The binder covers a largely helical patch on a bleomycin resistance protein from an unclassified Curtobacterium. One side of the patch is acidic, while the other offers small and medium hydrophobic side chains beside an arginine.

Target sequence: MTETLEPSLVPELLVADLDQSLEFWCDLCGFGVAYSRPEERFAYIALGSAHLMLEQAGVGRNWITGPLERPLGRGINLQITVPDTAALAQVLGRAGVDLFMQPETRWYGVGADEAGVHQFLVQDPDGYLVRFQSSLGRRPTAG

Starting design, a minibinder of 81 residues: GVRLETFQDVLAYAREARRGMYRLNPELARQGFRPPGITLLAIYEKAGNAAEFEALLAEELRRRDPAAGEAYEQYRREQRQ

At the acidic side, the binder's Arg15 forms a salt bridge with target Glu23, and its Arg18 and Arg34 both pair with target Asp27. Binder Gly37 makes a backbone hydrogen bond to that same aspartate. The binder's Phe7, Gln8 and Leu11 in helix 1, and Ile38 and Leu41 in helix 3, cover target Leu28 and the helix running from Ala87 to Ala95. Binder Glu45 pairs with target Arg94.

All structures and effects on binding described here are computed estimates, not measurements. Each mutant is made from, and compared with, the best design so far.

## Mutant 1: F7W and I38F

Engineered into the starting design, F7W and I38F are predicted to loosen binding greatly. Binder Phe7 originally rests against target Arg94, and binder Ile38 against target Ala87 and Val91. The mutant has no reliable bound pose. Both replacements are larger and may crowd the interface, though their effects cannot be separated.

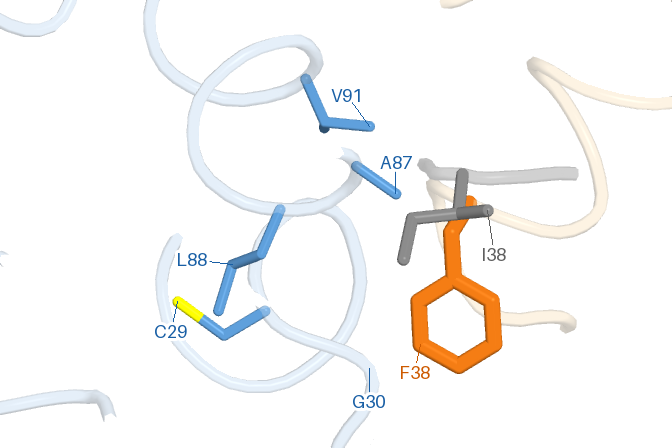
I38F near target Ala87, Leu88 and Val91, with the old side chain gray, the new one orange and target residues blue. In every panel, a dashed line is a polar contact in that particular model; some don't hold up in repeat predictions, and the text doesn't count them.

## Mutant 2: F7L and R15Q

The predicted effect of F7L with R15Q is strongly negative, and the binder cannot be placed with confidence. Leucine removes the aromatic ring that meets target Arg94, while glutamine lacks the charge that pairs with target Glu23. Either loss could be responsible.

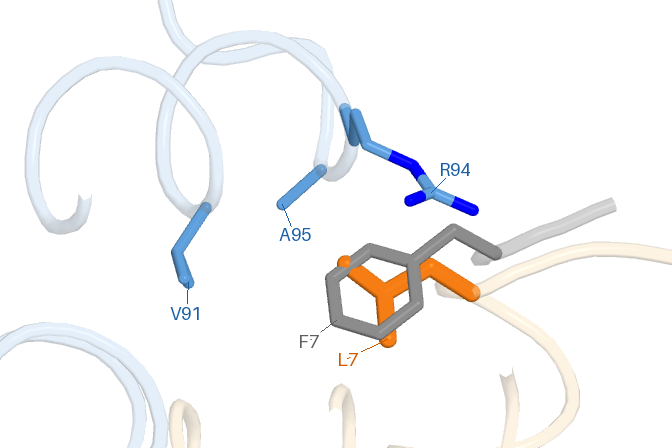
F7L beside target Val91, Arg94 and Ala95.

## Mutant 3: P35V and E45D

With P35V and E45D, predicted affinity improves. In the binder's loop, Pro35 only grazes target Asp27, and valine makes no lasting contact. Binder Asp45 keeps the salt bridge to target Arg94 with a shorter side chain. Having fewer rotatable bonds might make that pairing less costly, but the contacts do not explain the gain or show which change provides it. Both are carried forward.

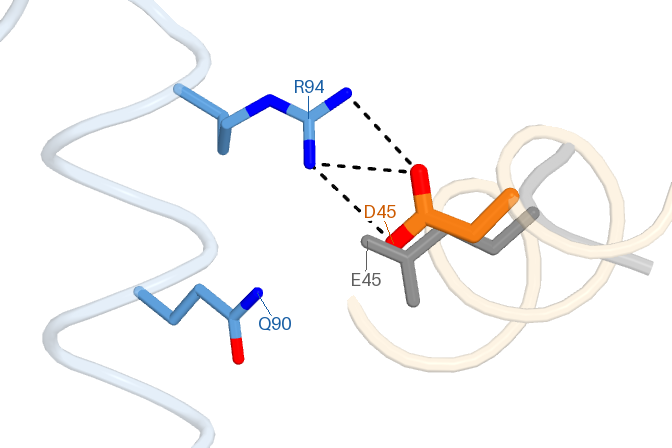
E45D beside target Gln90 and Arg94.

## Mutant 4: R15L and R18S

For R15L with R18S, the predicted outcome is a loss of affinity. Binder Leu15 merely brushes target Glu23, and binder Ser18 has no steady partner in place of target Asp27. Helix 1 thus loses its salt bridges to the acidic side, which probably accounts for the decline.

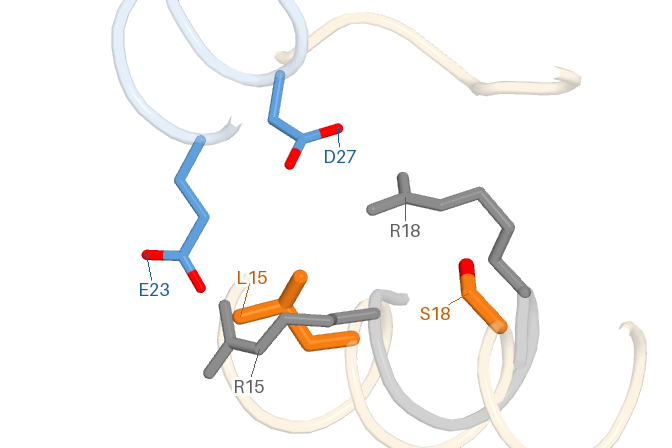
R15L and R18S opposite target Glu23 and Asp27.

## Mutant 5: F7M and D45Q

When introduced together, F7M and D45Q sharply impair predicted binding, leaving no dependable pose. In the best design so far, Phe7 lies against target Val91, Arg94 and Ala95, and Asp45 pairs with that arginine. Flexible methionine and neutral glutamine may weaken both the packing and the charge pairing around target Arg94.

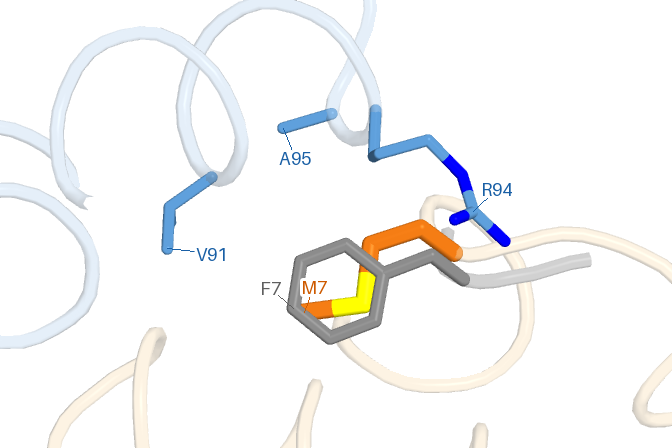
F7M beside target Val91, Arg94 and Ala95.

## Mutant 6: L41W

Engineered into the best design so far, L41W is expected to loosen binding greatly. Binder Leu41 nestles among target Gln90, Val91 and Arg94, whereas the tryptophan mutant finds no convincing pose. The indole ring is probably too bulky for this space.

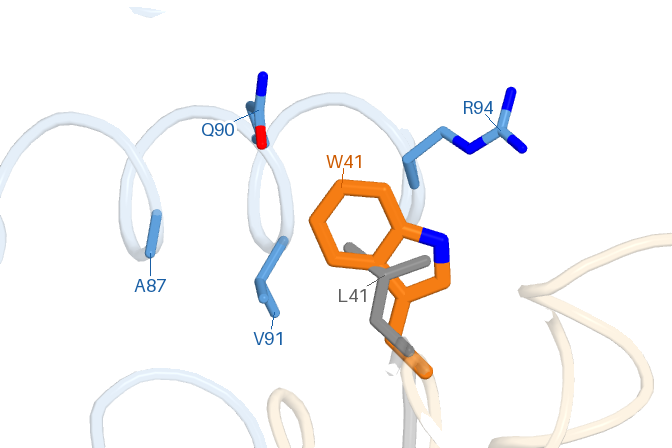
L41W facing target Ala87, Gln90, Val91 and Arg94.

## Mutant 7: L11A and Y44R

The computed effect of L11A with Y44R is strongly negative, with no trustworthy pose. Binder Leu11 spans target Leu28 and Ala95, and alanine would likely leave a gap between them. Binder Tyr44 has only glancing contact with target Arg94, but an arginine there could repel it. Either change may contribute.

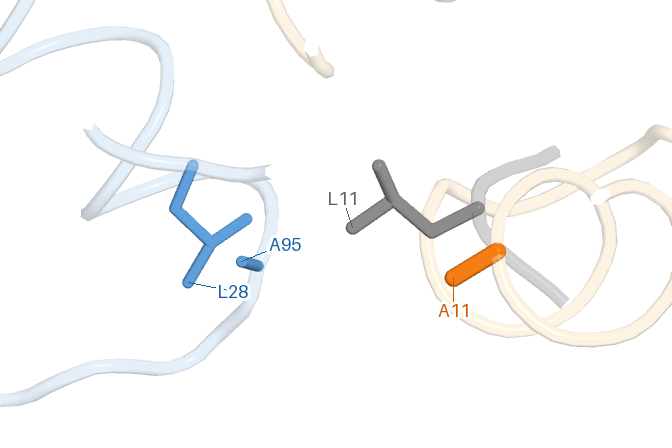
L11A opposite target Leu28 and Ala95.

## Mutant 8: Q31E

With Q31E, predicted affinity stays about the same. Gln31, in the binder's helix 2, has no steady target contact, and glutamate only skims target Val33. The new charge appears too peripheral to matter, and the change is not kept.

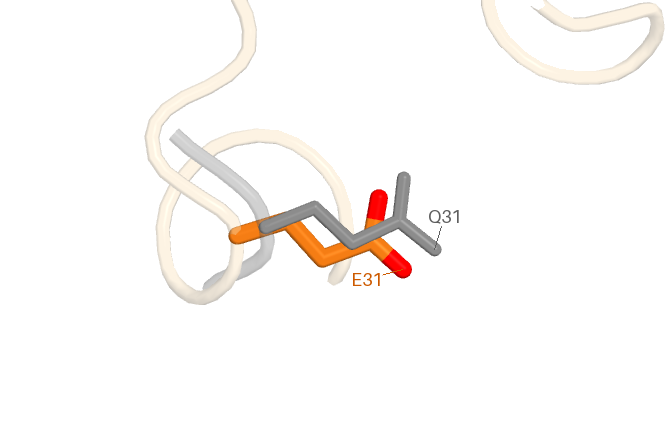
Q31E, with no target residue close enough to be drawn.

## Mutant 9: R18D and D45E

For R18D with D45E, the predicted outcome is weaker binding. Binder Asp18 loses the salt bridge to target Asp27 and brings a like charge toward the acidic side. The restored Glu45 still pairs with target Arg94, and binder Ile38 gains contact with target Leu88. The lost bridge is a plausible cause, although reversing E45D may also cost something.

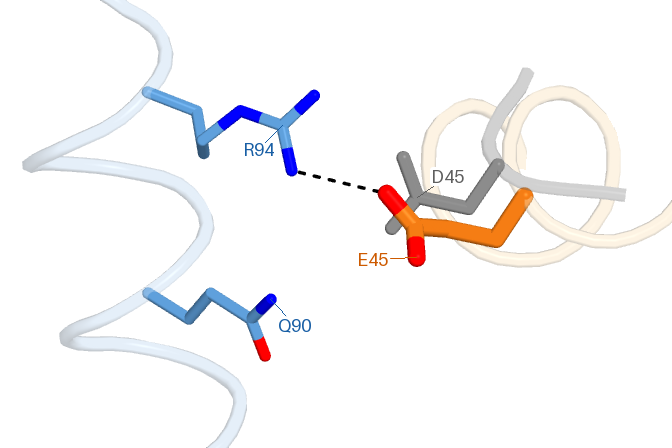
D45E beside target Gln90 and Arg94.

## Mutant 10: Q79E

When introduced into this binder, Q79E has essentially no effect on predicted binding. Position 79 lies in helix 5, where neither glutamine nor glutamate makes lasting contact with the target. The best design so far stays as it is.

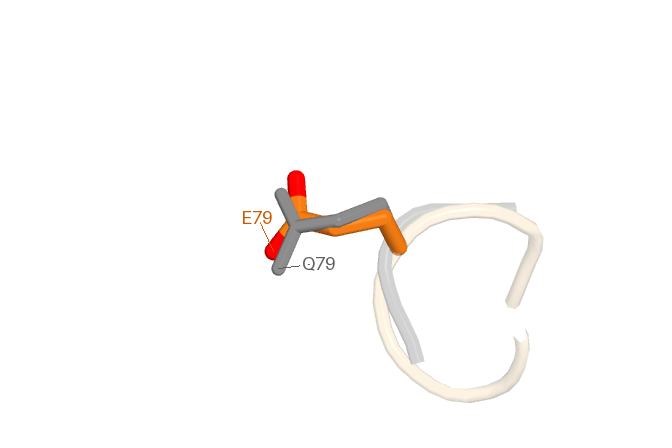
Q79E, with no target residue near enough to show.

## Mutant 11: L11A and R34Q

Engineered in together, L11A and R34Q are predicted to loosen binding severely, and no reliable pose emerges. Binder Arg34 lies against target Cys26 and pairs with target Asp27, a salt bridge that glutamine cannot form. Alanine again shortens the side chain facing target Leu28 and Ala95. Both mutants containing L11A fare badly, which casts suspicion on it without isolating its effect.

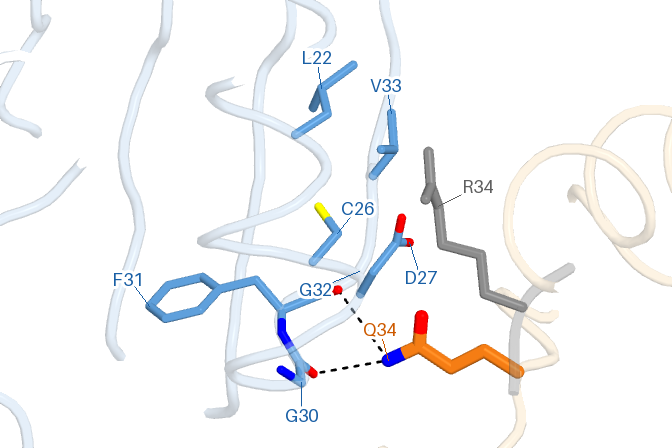
R34Q near target Leu22, Cys26, Asp27 and Val33.

## Mutant 12: F7K

The predicted effect of F7K is strongly negative, leaving the binder's placement uncertain. Lysine replaces the ring lying against target Val91, Arg94 and Ala95 with a flexible chain whose charge could repel the arginine. This change stands alone, so position 7 itself is sensitive. The paired mutants with tryptophan, leucine and methionine are also consistent with a preference for phenylalanine's size and shape.

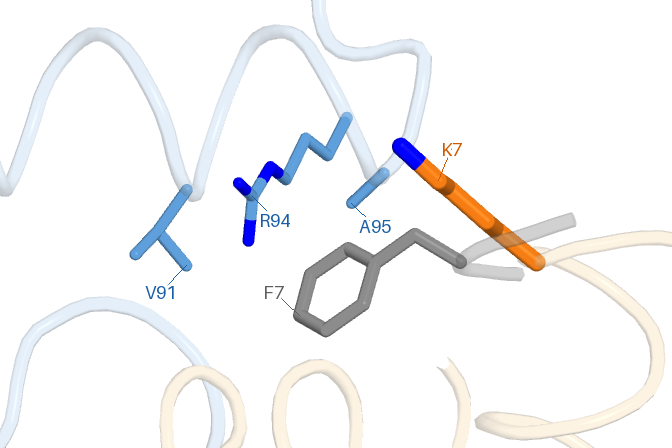
F7K beside target Val91, Arg94 and Ala95.

## Mutant 13: T39P

With T39P, predicted affinity improves. Neither threonine nor proline at this binder position makes steady contact with the target, so contacts do not explain the gain. Position 39 is near the start of helix 3, where proline is often well tolerated, and its rigidity may help hold binder Gly37 and Ile38 in place. T39P joins P35V and E45D in the best design so far.

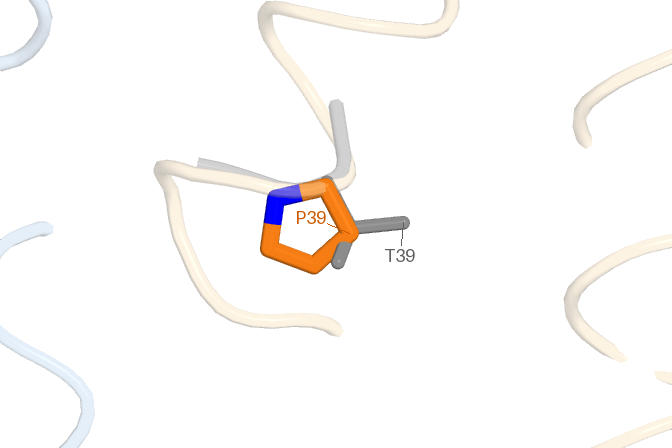
T39P, with no target residue close enough to be drawn.

## Mutant 14: G37S

For G37S, the predicted outcome is a large loss of affinity. Binder Ser37 keeps glycine's backbone hydrogen bond to target Asp27, adds a bond to that residue's backbone, and presses against target Leu28 and Val91. These extra contacts do not account for the loss. Possibly the backbones approach so closely that even a small side chain introduces strain.

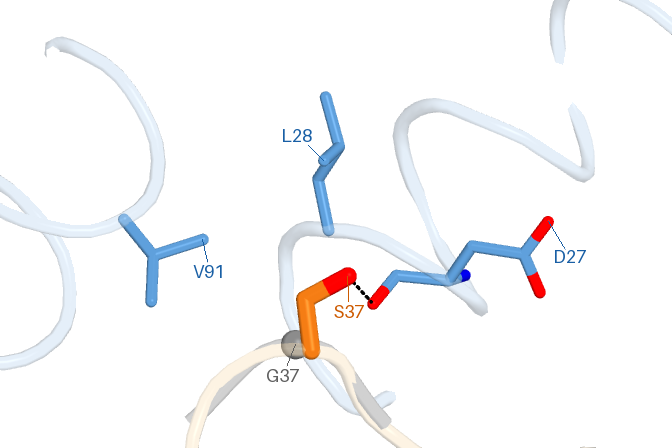
G37S beside target Asp27, Leu28 and Val91.

## Mutant 15: L41Q

When introduced into this binder, L41Q greatly impairs predicted binding, and the pose becomes unreliable. Glutamine puts a polar amide where leucine meets target Val91 and the side chains of target Gln90 and Arg94. Together with L41W, this suggests that the site needs both hydrophobic character and moderate size.

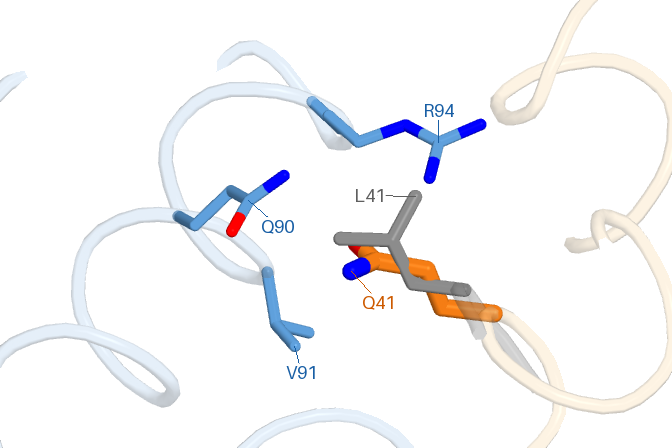
L41Q facing target Gln90, Val91 and Arg94.

## Mutant 16: R18M

Engineered into the best design so far, R18M is expected to loosen binding. Binder Arg18 pairs with target Asp27, while methionine holds no steady contact. Methionine retains much of arginine's length, so the missing charged tip is the likely reason.

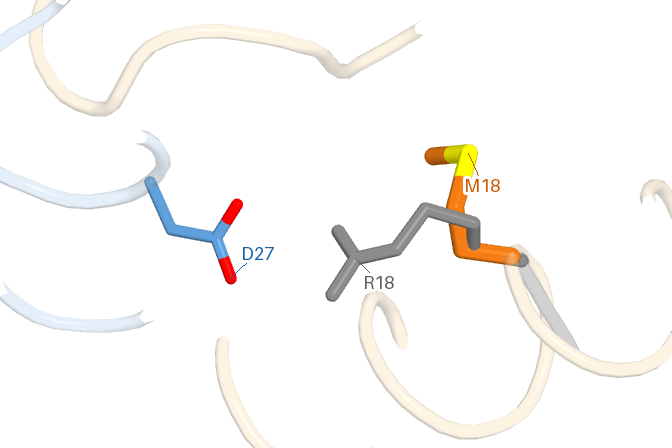
R18M opposite target Asp27.

## Mutant 17: R15Y

The modelled effect of R15Y on binding is strongly negative. Binder Tyr15 lies against target Glu23 and Asp27, and binder Arg34 gains contact with target Leu22, but the salt bridge to Glu23 is gone. Packing apparently cannot replace charge pairing here. The earlier mutant containing R15L loses that bridge at a smaller cost, so the bulky ring may add a penalty of its own.

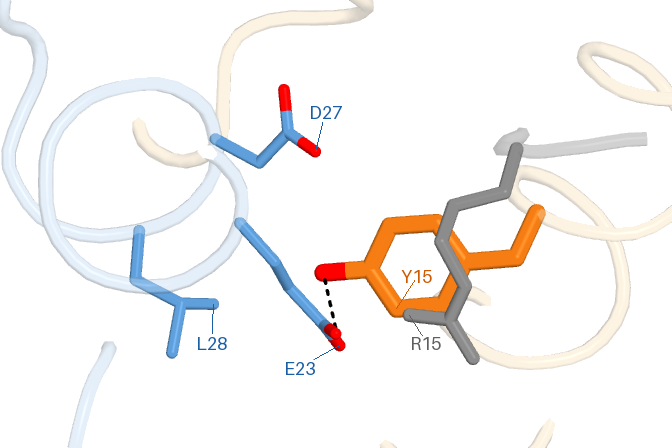
R15Y beside target Glu23, Asp27 and Leu28.

## Mutant 18: R15K and P36R

With R15K and P36R, predicted affinity worsens greatly. Binder Lys15 keeps a positive charge yet loses contact with target Glu23. Binder Pro36 lightly touches target Cys26, Asp27 and Gly30, whereas Arg36 reaches across target Leu22, Cys26 and Val33 and pairs with Asp27.

The pose shifts as well. Binder Arg34 loses its hold on target Cys26 and Asp27, and binder Gly37 loses its backbone hydrogen bond. The new arginine may displace an established network, although the two changes cannot be judged separately.

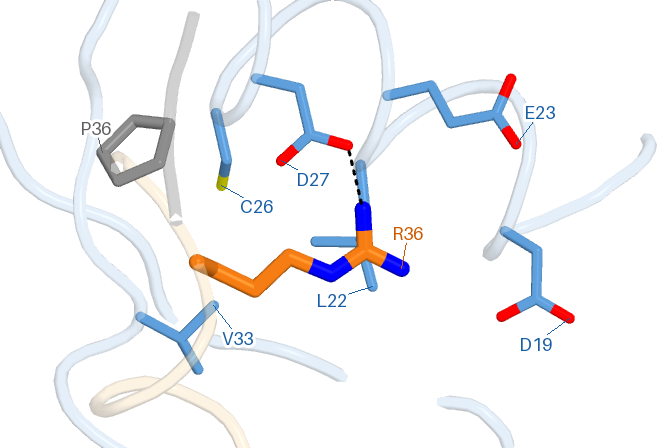
P36R near target Leu22, Cys26, Asp27 and Val33, with the old binder laid onto the new pose.

## Mutant 19: R18L

For R18L, the predicted outcome is reduced affinity. Leucine gives up the salt bridge to target Asp27 and makes no lasting contact in return. Serine, aspartate and methionine at binder position 18 share this loss, which points to the charge pair as the feature that matters.

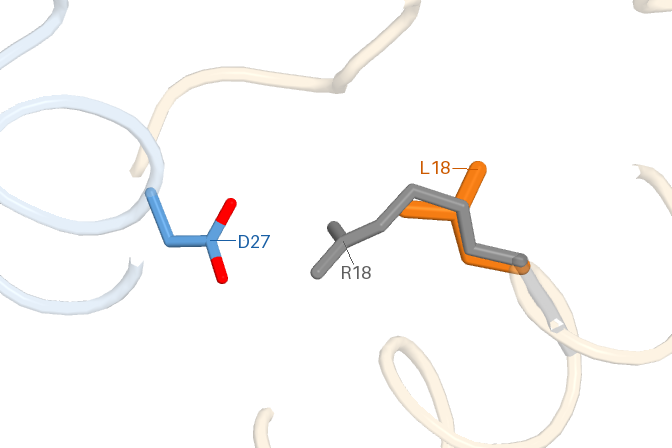
R18L opposite target Asp27.

## What this target wants from a binder

The best design overall is mutant 13, carrying P35V, T39P and E45D. It is predicted to bind far better than the starting design, with a confidently modelled interface built from the same binder positions.

Final sequence: GVRLETFQDVLAYAREARRGMYRLNPELARQGFRVPGIPLLAIYDKAGNAAEFEALLAEELRRRDPAAGEAYEQYRREQRQ

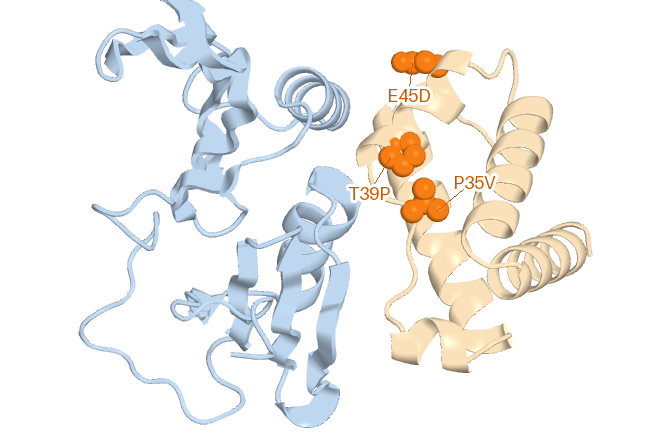
The final complex, with the target pale blue, the binder pale orange and the side chains that differ from the start as orange spheres.

At the acidic side, the predictions favor arginine at binder positions 15 and 18, facing target Glu23 and Asp27. Binder Arg34 also pairs with Asp27, though it is only replaced alongside another change. Glycine is favored at position 37, where the two backbones hydrogen-bond.

On the hydrophobic side, the predictions favor binder Phe7 against target Arg94 and Ala95, and binder Leu41 against target Gln90, Val91 and Arg94. The binder's Leu11 and Ile38 complete this aliphatic packing, with support only from paired changes, and its Gln8 rests untested on target Ala95. An acidic residue at binder position 45 supplies the salt bridge to target Arg94, with aspartate favored in combination with Val35.

The predictions argue against removing the salt bridges, adding a side chain at position 37, or putting polar or oversized groups into the hydrophobic contacts. Extra contacts alone are a poor guide. They favor preserving the existing fit while adjusting nearby positions, as with the proline near the start of helix 3.